# Editing a nanobody against 5-formyltetrahydrofolate cyclo-ligase

The nanobody covers a patch of 5-formyltetrahydrofolate cyclo-ligase where helices, strands and loops meet, and where hydrophobic side chains lie among charged ones. All structures and outcomes described here are computed, not measured, so experiments might show different effects on binding.

Target sequence: MNKELLREKYKLIRKSITEKNIKDNIIYNKVINDDIVKKCSTILIYASFKDEVDTLKLIKFFLQNKRVAVPKIENNNMNFYYIKSLEELKSGYFGILEPVSNDLVTDFSNCVCITPGICFDLNGNRIGYGKGFYDKFFNEVDIYKIGLCYKKCLVRKIDVNKFDKTVEKVITD

Starting nanobody: QVQLVESGGGLVQAGGSLRLSCAASGSTPIIKLTGWYRQAPGKQRELVAAILRRGGTIYADSVKGRFTLSRDNAKNTVYLQMNSLKPEDTAVYYCNVLAVQEYWGQGTQVTVSS

Folding the sequences together gives this model.
């Protein structure tokens, strides 16, 4: 199945997820108990939008004892900026929350990237929203990557051309 | 199936050094990450250090500056150089390989005497 067909199908499946609060809590607990997440000093994490796996609770939790950074698209590139609270996120393009901070992340040695996707496979391959920002970022930055998706959005196989764009772990409900 | 062979543990005085090795053998899947974990008596297992496929590293704060990961791709071996050892570093050290599945070594004892 090609990437565009997968994208269309799994957008609908994710929109129809039932018991989202329970599933988000299961994912939340698995993320905070990941051995590498526990030891990393910095969390790079998307601010969840609409039917994405919730990350706002994760951001609040991580801010208690870690540095947290949220992505912003600038000049066709994705950069991560440190925040000190959720109030530093403001609505940007299409209502997606963006950091107003200018405190850019430049050291990725002890970071984990919590990575969004429409669907993932068991090998860590990902279907994103079609703009390639995460793929470009991961091509330039070597970082531990966790993908989040609901179990119904975990597919058997995604057709891929490079495994250096895979996430190391996929966490589901 | 991956088999992990750990070596280099032992008894050392505080301030000393040890070098742990983790050699992977067998049917080698694509390895995403190789890590060292440790478990002291009565404590939960914790990450010490990990190295990603492309060479990125993660270190626990308690070992930063004292421990160094390196990798020999030709030998499928990851090394943990442990310098300035403290009694608090006493633990069983486990090699972990993350691929599609997770693989663990049997562990090697590190004992740091004062």
């Amino acid at each position: 199945m090609n990437k565009e067909l997968l994208r269309e199908k799994y957008k609908l499946i994710r929109k129809s997820i039932t018991e989202k609060n329970i599933k988000d809590n299961i994912i939340y607990n698995k993320v905070i108990n990941d051995d590498i997440v526990k030891k990393c000093s910095t969390i790079l994490i998307y601010a969840s939008f609409k039917d994405e796996v919730d990350t706002l609770k994760l951001i609040k939790f991580f801010l208690q004892n870690k540095r947290v950074a949220v992505p912003k698209i600038e000049n066709n590139n994705m950069n991560f900026y440190y925040i000190k609270s959720l109030e530093e996120l403001k609505s940007g393009y299409f209502g997606i929350l963006e950091p107003v901070s200018n405190d850019l992340v430049t050291d990725f040695s002890n970071c984990v990237c919590i990575t969004p996707g429409i669907c993932f496979d068991l090998n860590g391959n990902r279907i994103g929203y079609g703009k390639g920002f995460y793929d470009k970022f991961f091509n330039e930055v070597d970082i531990y990557k966790i993908g989040l998706c609901y179990k119904k959005c975990l597919v058997r196989k995604i057709d891929v051309n490079k495994f250096d764009k895979t996430v190391e772990k996929v966490i589901t409900d | 199936q991956v088999q992990l062979v750990e070596s280099g543990g032992g008894l050392v005085q505080a301030g000393g050094s040890l070098r742990l090795s983790c050699a992977a053998s067998g049917s080698t899947p694509i390895i995403k990450l190789t890590g060292w974990y440790r478990q002291a008596p009565g404590k939960q297992r914790e990450l010490v250090a990990a190295i990603l496929r492309r060479g990125g590293t993660i270190y626990a704060d308690s070992v930063k500056g004292r421990f160094t990961l390196s990798r020999d791709n030709a030998k499928n071996t990851v090394y943990l150089q442990m310098n300035s050892l403290k009694p608090e570093d006493t633990a069983v050290y486990y090699c972990n390989v993350l691929a599609v599945q997770e693989y663990w070594g049997q562990g090697t004892q590190v004992t740091v005497s004062s």

Numbering is sequential along each chain and follows no antibody scheme. At the start, the binder's CDR1 reaches target I36, Y144 and E168, its CDR2 lies along target D142 to Y144, and its framework meets the helix carrying target D35 and K39. Every edit is made to the binder, beginning from the best design so far, called the parent sequence.

## K to I at position 32 and L to G at position 33

This variant ranks far lower than the parent sequence. In the parent's CDR1, K32 hydrogen-bonds to the backbone of target N123 and V167, while L33 rests against target I36 and Y144. The variant cannot be placed reliably on the target. Isoleucine has no side-chain donor and glycine offers no side chain for packing, so either edit could be responsible.

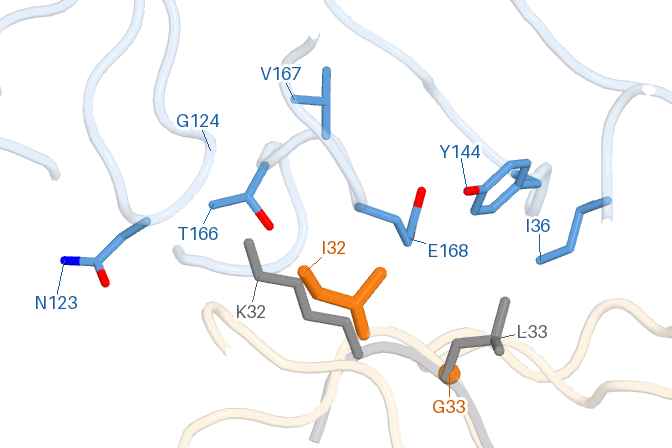
K to I at position 32 and L to G at position 33 are overlaid on the parent's pose, with old side chains gray, new ones orange, and target residues, including I36, N123 and Y144, blue. Throughout, dashed lines are the polar contacts of just the one model drawn; the description keeps to bonds found in a majority of the models.

## G to A at position 55 and I to L at position 58

Predicted binding is much weaker. In the parent's CDR2, the G55 backbone bonds to target D142 and I58 lies against target Y144. No dependable binding mode emerges after the edits. Alanine may restrict the loop, or leucine's different branching may fit poorly.

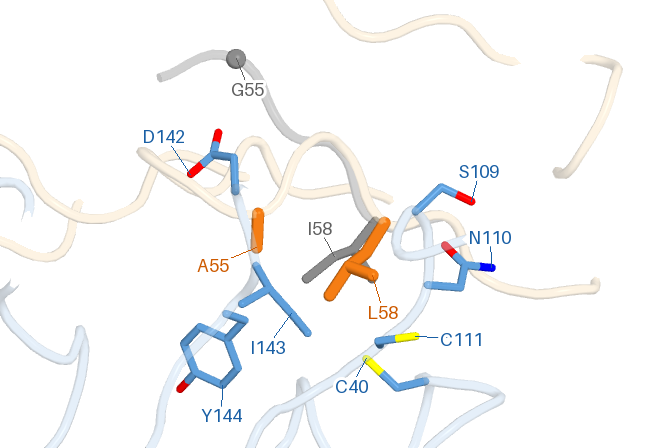
G to A at position 55 and I to L at position 58 are overlaid on the parent's pose near target N110, D142 and Y144.

## L to M at position 52 and G to Y at position 56

The modelled interface deteriorates sharply. Binder L52 had covered target D142, I143, Y144 and E168, and the binder's G56 backbone had bonded to D142. The variant's placement is uncertain. A large ring replacing glycine could crowd CDR2, although methionine's effect cannot be separated out.

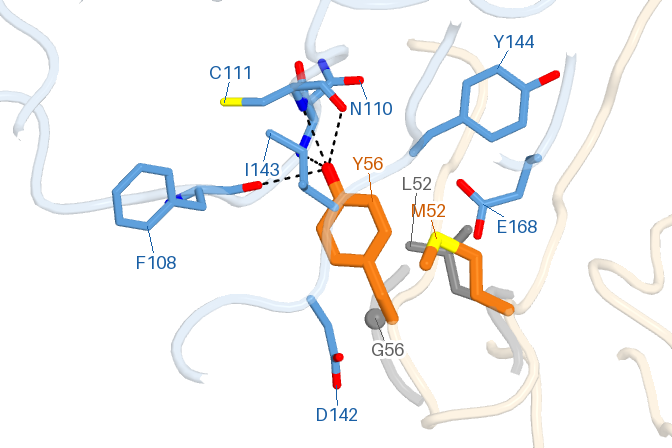
L to M at position 52 and G to Y at position 56 appear beside target D142, I143 and Y144.

## I to Y at position 58

This variant scores above the parent sequence. Where isoleucine touched only target Y144, tyrosine also reaches target I36, N110 and C111, and hydrogen-bonds to the backbone of C111 and Y144. Its ring plausibly fills the space while delivering a hydroxyl to those strand residues.

Elsewhere, binder Y37 gains a hydrogen bond to target D35 as binder R45 loses its salt bridge there, and binder Y59 gives up a backbone bond to target N110. The edit is carried forward.

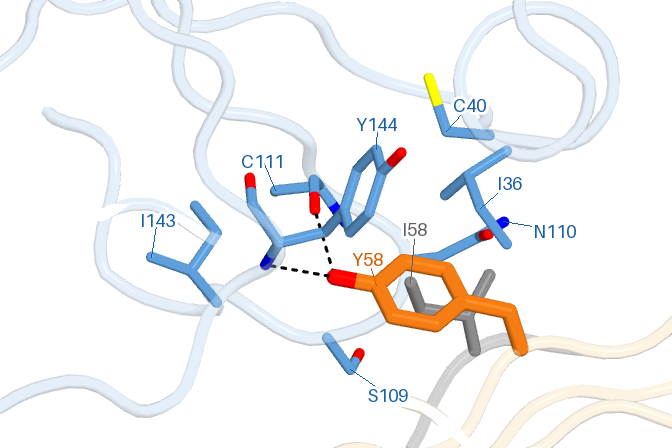
I to Y at position 58 is shown among target I36, N110, C111 and Y144.

## K to R at position 32 and L to V at position 33

The modelled interface improves. Binder R32 bonds to the backbone of target L122, N123 and E168, where lysine reached N123 and V167. Arginine's broad group of donors probably suits these loop carbonyls. Binder V33 keeps target Y144 and exchanges I36 for E168, while binder A50 picks up I36. Neither edit can be credited alone, and both enter the parent sequence.

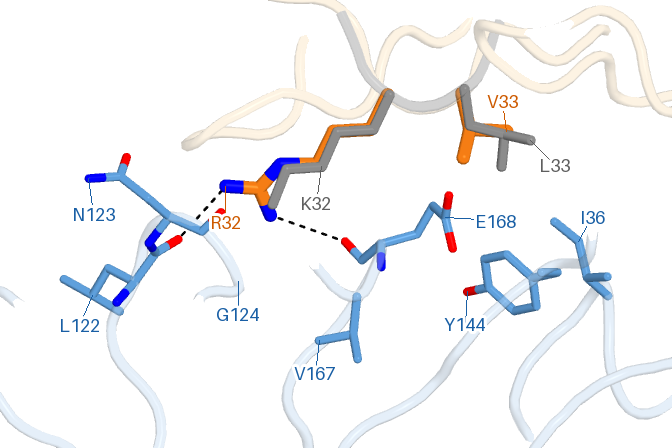
K to R at position 32 and L to V at position 33 appear with target L122, N123, Y144 and E168.

## Y to S at position 58

The serine variant ranks far lower and has no reliable placement. Serine retains a hydroxyl, but is probably too short to reach the backbone of target C111 and Y144 or to replace the ring against target I36.

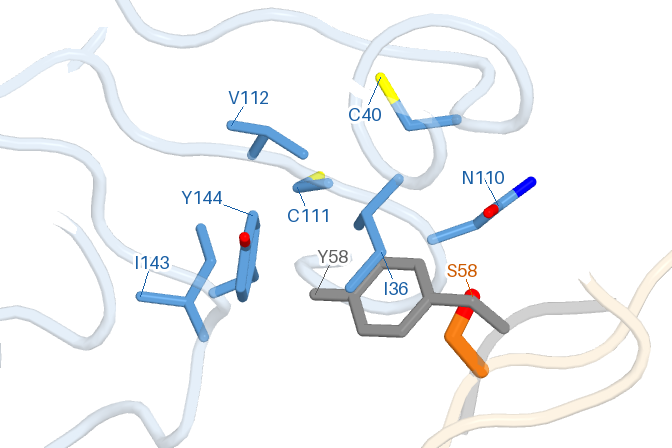
Y to S at position 58 is shown near target I36, C111 and Y144.

## Y to W at position 58

With tryptophan, predicted binding is much weaker, and the docking is too uncertain to assign contacts. The larger ring lacks the hydroxyl that bonded to target C111 and Y144, which suggests that aromatic character alone is insufficient.

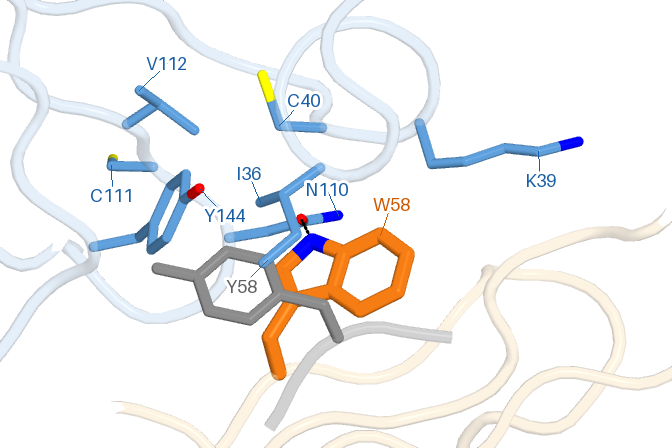
Y to W at position 58 appears among target I36, K39, C111 and Y144.

## Y to R at position 58 and L to I at position 98

Together these edits score far below the parent sequence, leaving no trustworthy pose. Arginine puts a flexible, charged chain where tyrosine met target I36 and Y144, a likely cost. The CDR3 edit may also disturb binder L98's contact with target K169.

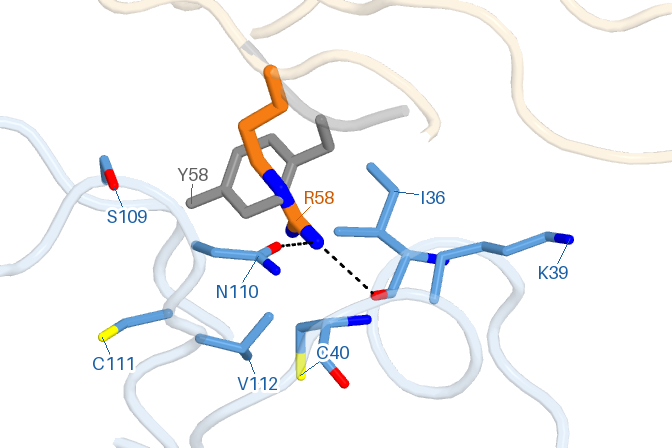
Y to R at position 58 is drawn with target I36, K39 and N110.

## R to K at position 54 and G to S at position 55

This pair ranks far lower. Binder K54 touches target D142 as arginine did, and is no longer close to the like charge of target K165. Binder S55 makes a backbone hydrogen bond to D142, which glycine only grazes in the parent. These contacts do not explain the decline.

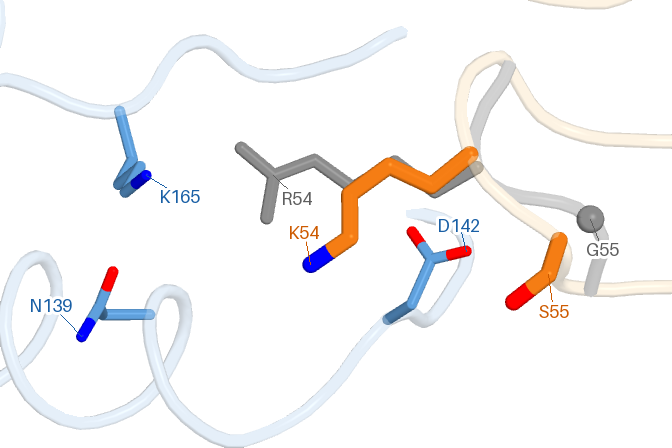
R to K at position 54 and G to S at position 55 appear near target N139, D142 and K165.

## Y to I at position 58

On restoring isoleucine, the modelled interface deteriorates greatly. It only brushes target I36, N110, C111 and Y144, and tyrosine's hydrogen bonds disappear. Binder Y37 also loses its bond to target D35. A salt bridge gained between binder E46 and target K39 apparently cannot compensate.

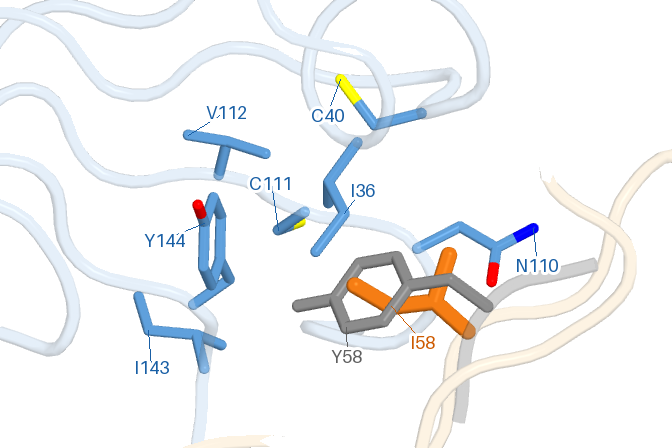
Y to I at position 58 is shown with target I36, N110, C111 and Y144.

## L to W at position 52 and Y to M at position 59

Predicted binding is far weaker, with no well-defined complex. In the parent, binder L52 lies against target D142, I143 and Y144, whereas binder Y59 has no consistent contact. Crowding by tryptophan is plausible, though methionine could have an indirect effect.

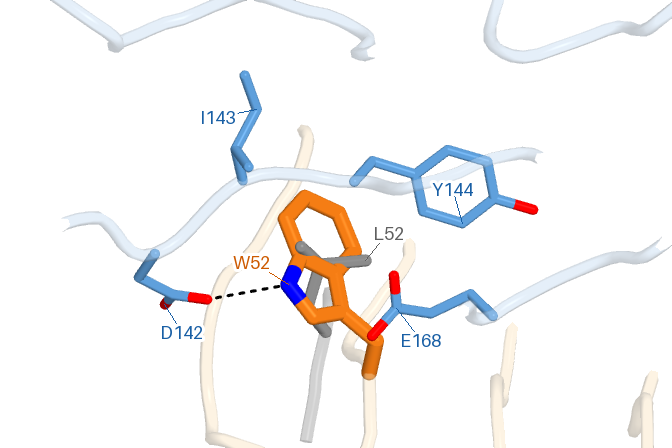
L to W at position 52 appears beside target D142, I143, Y144 and E168.

## V to R at position 33 and Y to F at position 58

The variant scores far below the parent sequence and cannot be positioned with confidence. Arginine may be too long for valine's place against target Y144 and E168, despite the nearby negative charge. Phenylalanine removes the hydroxyl that bonded to the target backbone. Either could matter.

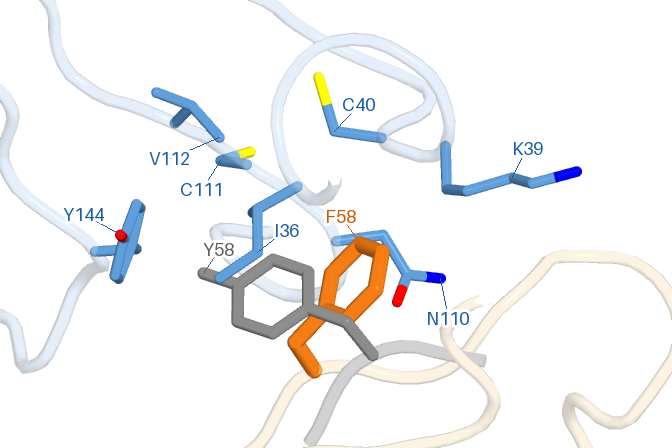
Y to F at position 58 is drawn among target I36, C111 and Y144.

## P to D at position 29 and G to S at position 56

Predicted binding is stronger. Binder S56 retains glycine's backbone bond to target D142, packs against that residue, and adds hydrogen bonds to its backbone and side chain. Binder position 29, in CDR1, has no lasting contact before or after. Serine's small polar side chain is thus the likelier contributor, but no variant isolates it. Although binder R54 now also lies near the like charge of target K145, both edits are carried forward.

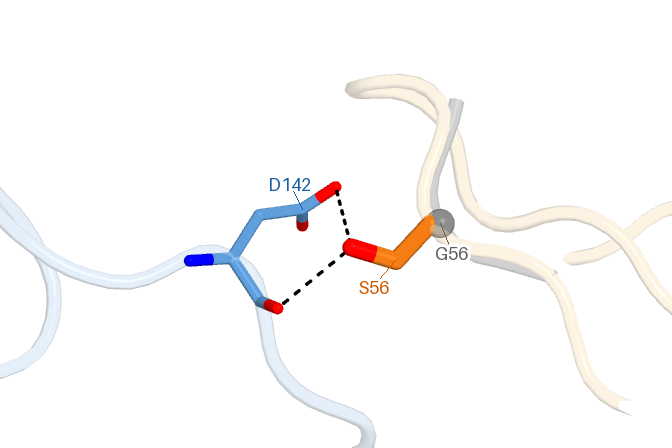
G to S at position 56 is shown beside target D142.

## R to P at position 54

Proline ranks far lower than arginine. In the current parent sequence, R54 forms a salt bridge with target D142 and bonds to the backbone of target F138 and V141. Proline keeps only the packing against D142 and may distort CDR2. Arginine's polar contacts seem to outweigh repulsion from target K145 and K165.

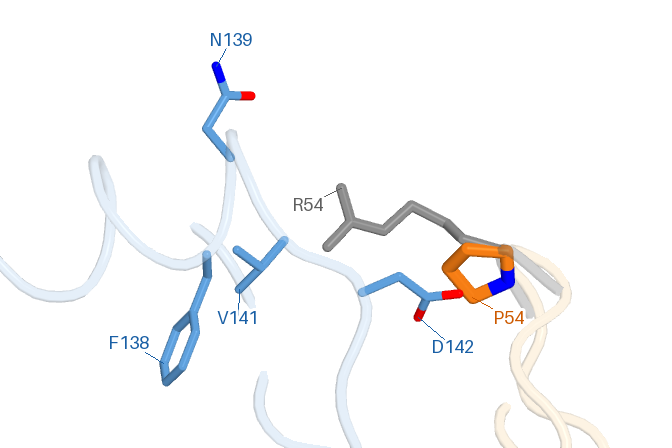
R to P at position 54 appears with target F138, V141 and D142.

## Y to I at position 58, alongside D29 and S56

This variant scores below the parent sequence, by a smaller margin than the same edit did earlier. Isoleucine merely skims target I36, N110 and Y144 and loses the backbone bonds, while binder A50 leaves target I36. The added contacts at binder S56 may cushion the loss.

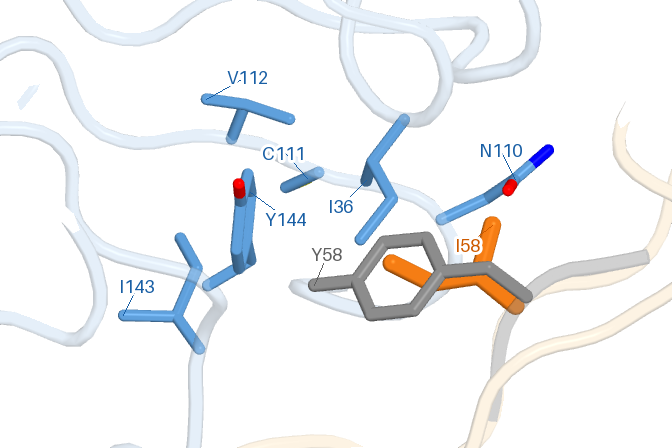
Y to I at position 58 is drawn near target I36, N110 and Y144.

## V to N at position 33

The modelled interface deteriorates severely, and no credible pose remains. Valine had presented a compact nonpolar surface to target Y144 and E168. Asparagine may instead bury an amide without suitable hydrogen-bond partners.

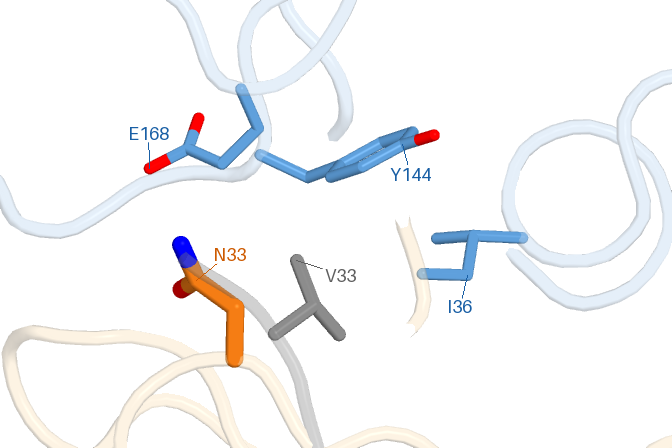
V to N at position 33 is overlaid on the parent's pose near target I36, Y144 and E168.

## V to N at position 33 and Y to F at position 58

This combination ranks far lower, again without a settled placement. It removes both the valine against target Y144 and the hydroxyl bonded to target C111 and Y144. Because asparagine alone already causes a large decline, phenylalanine's own effect remains unknown.

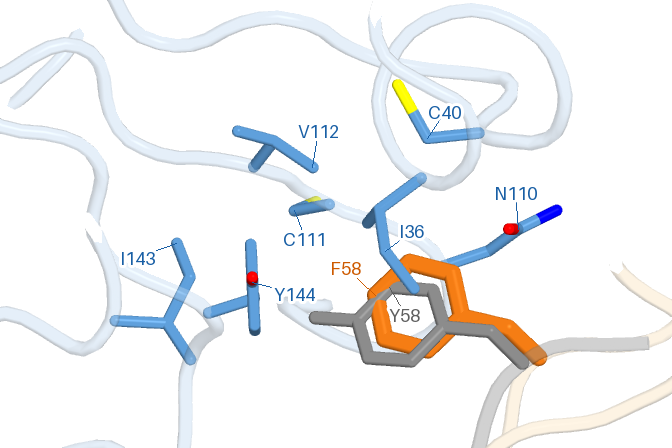
Y to F at position 58 appears with target I36, N110, C111 and Y144.

## The final design and what the target wants

The best design combines P to D at position 29, K to R at position 32, L to V at position 33, G to S at position 56 and I to Y at position 58. It ranks far higher than the start, and its interface is predicted with confidence.

Final nanobody: QVQLVESGGGLVQAGGSLRLSCAASGSTDIIRVTGWYRQAPGKQRELVAAILRRGSTYYADSVKGRFTLSRDNAKNTVYLQMNSLKPEDTAVYYCNVLAVQEYWGQGTQVTVSS

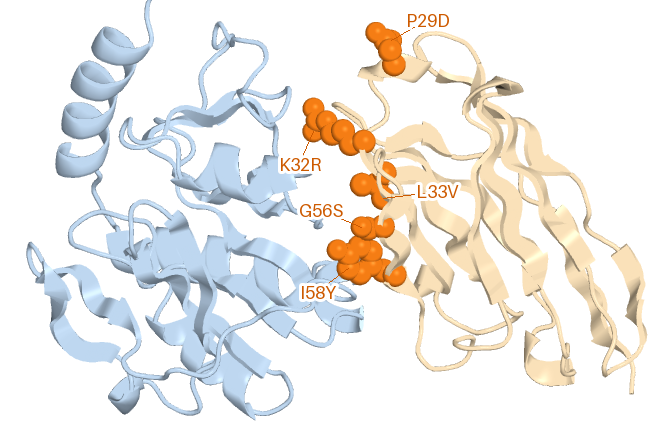
The final complex shows the target in pale blue and the binder in pale orange, with side chains that differ from the start as orange spheres.

The predictions most clearly favor tyrosine at binder position 58, with its ring against target I36 and Y144 and its hydroxyl at the backbone of C111 and Y144. Around target D142, they favor a CDR2 with arginine at 54, glycine at 55 and serine at 56, while leucine at 52 covers target I143 and Y144. In CDR1, they favor arginine at 32 for the target's loop backbone and a compact hydrophobic residue at 33. Framework Y37 and L47 complete the interface at the target helix bearing D35.

The single edits to avoid, according to the predictions, are serine, tryptophan or isoleucine at binder position 58, proline at 54 and asparagine at 33. Bulky rings at 52 or 56 and replacements for glycine at 55 also look unfavorable, though that evidence comes only from paired edits.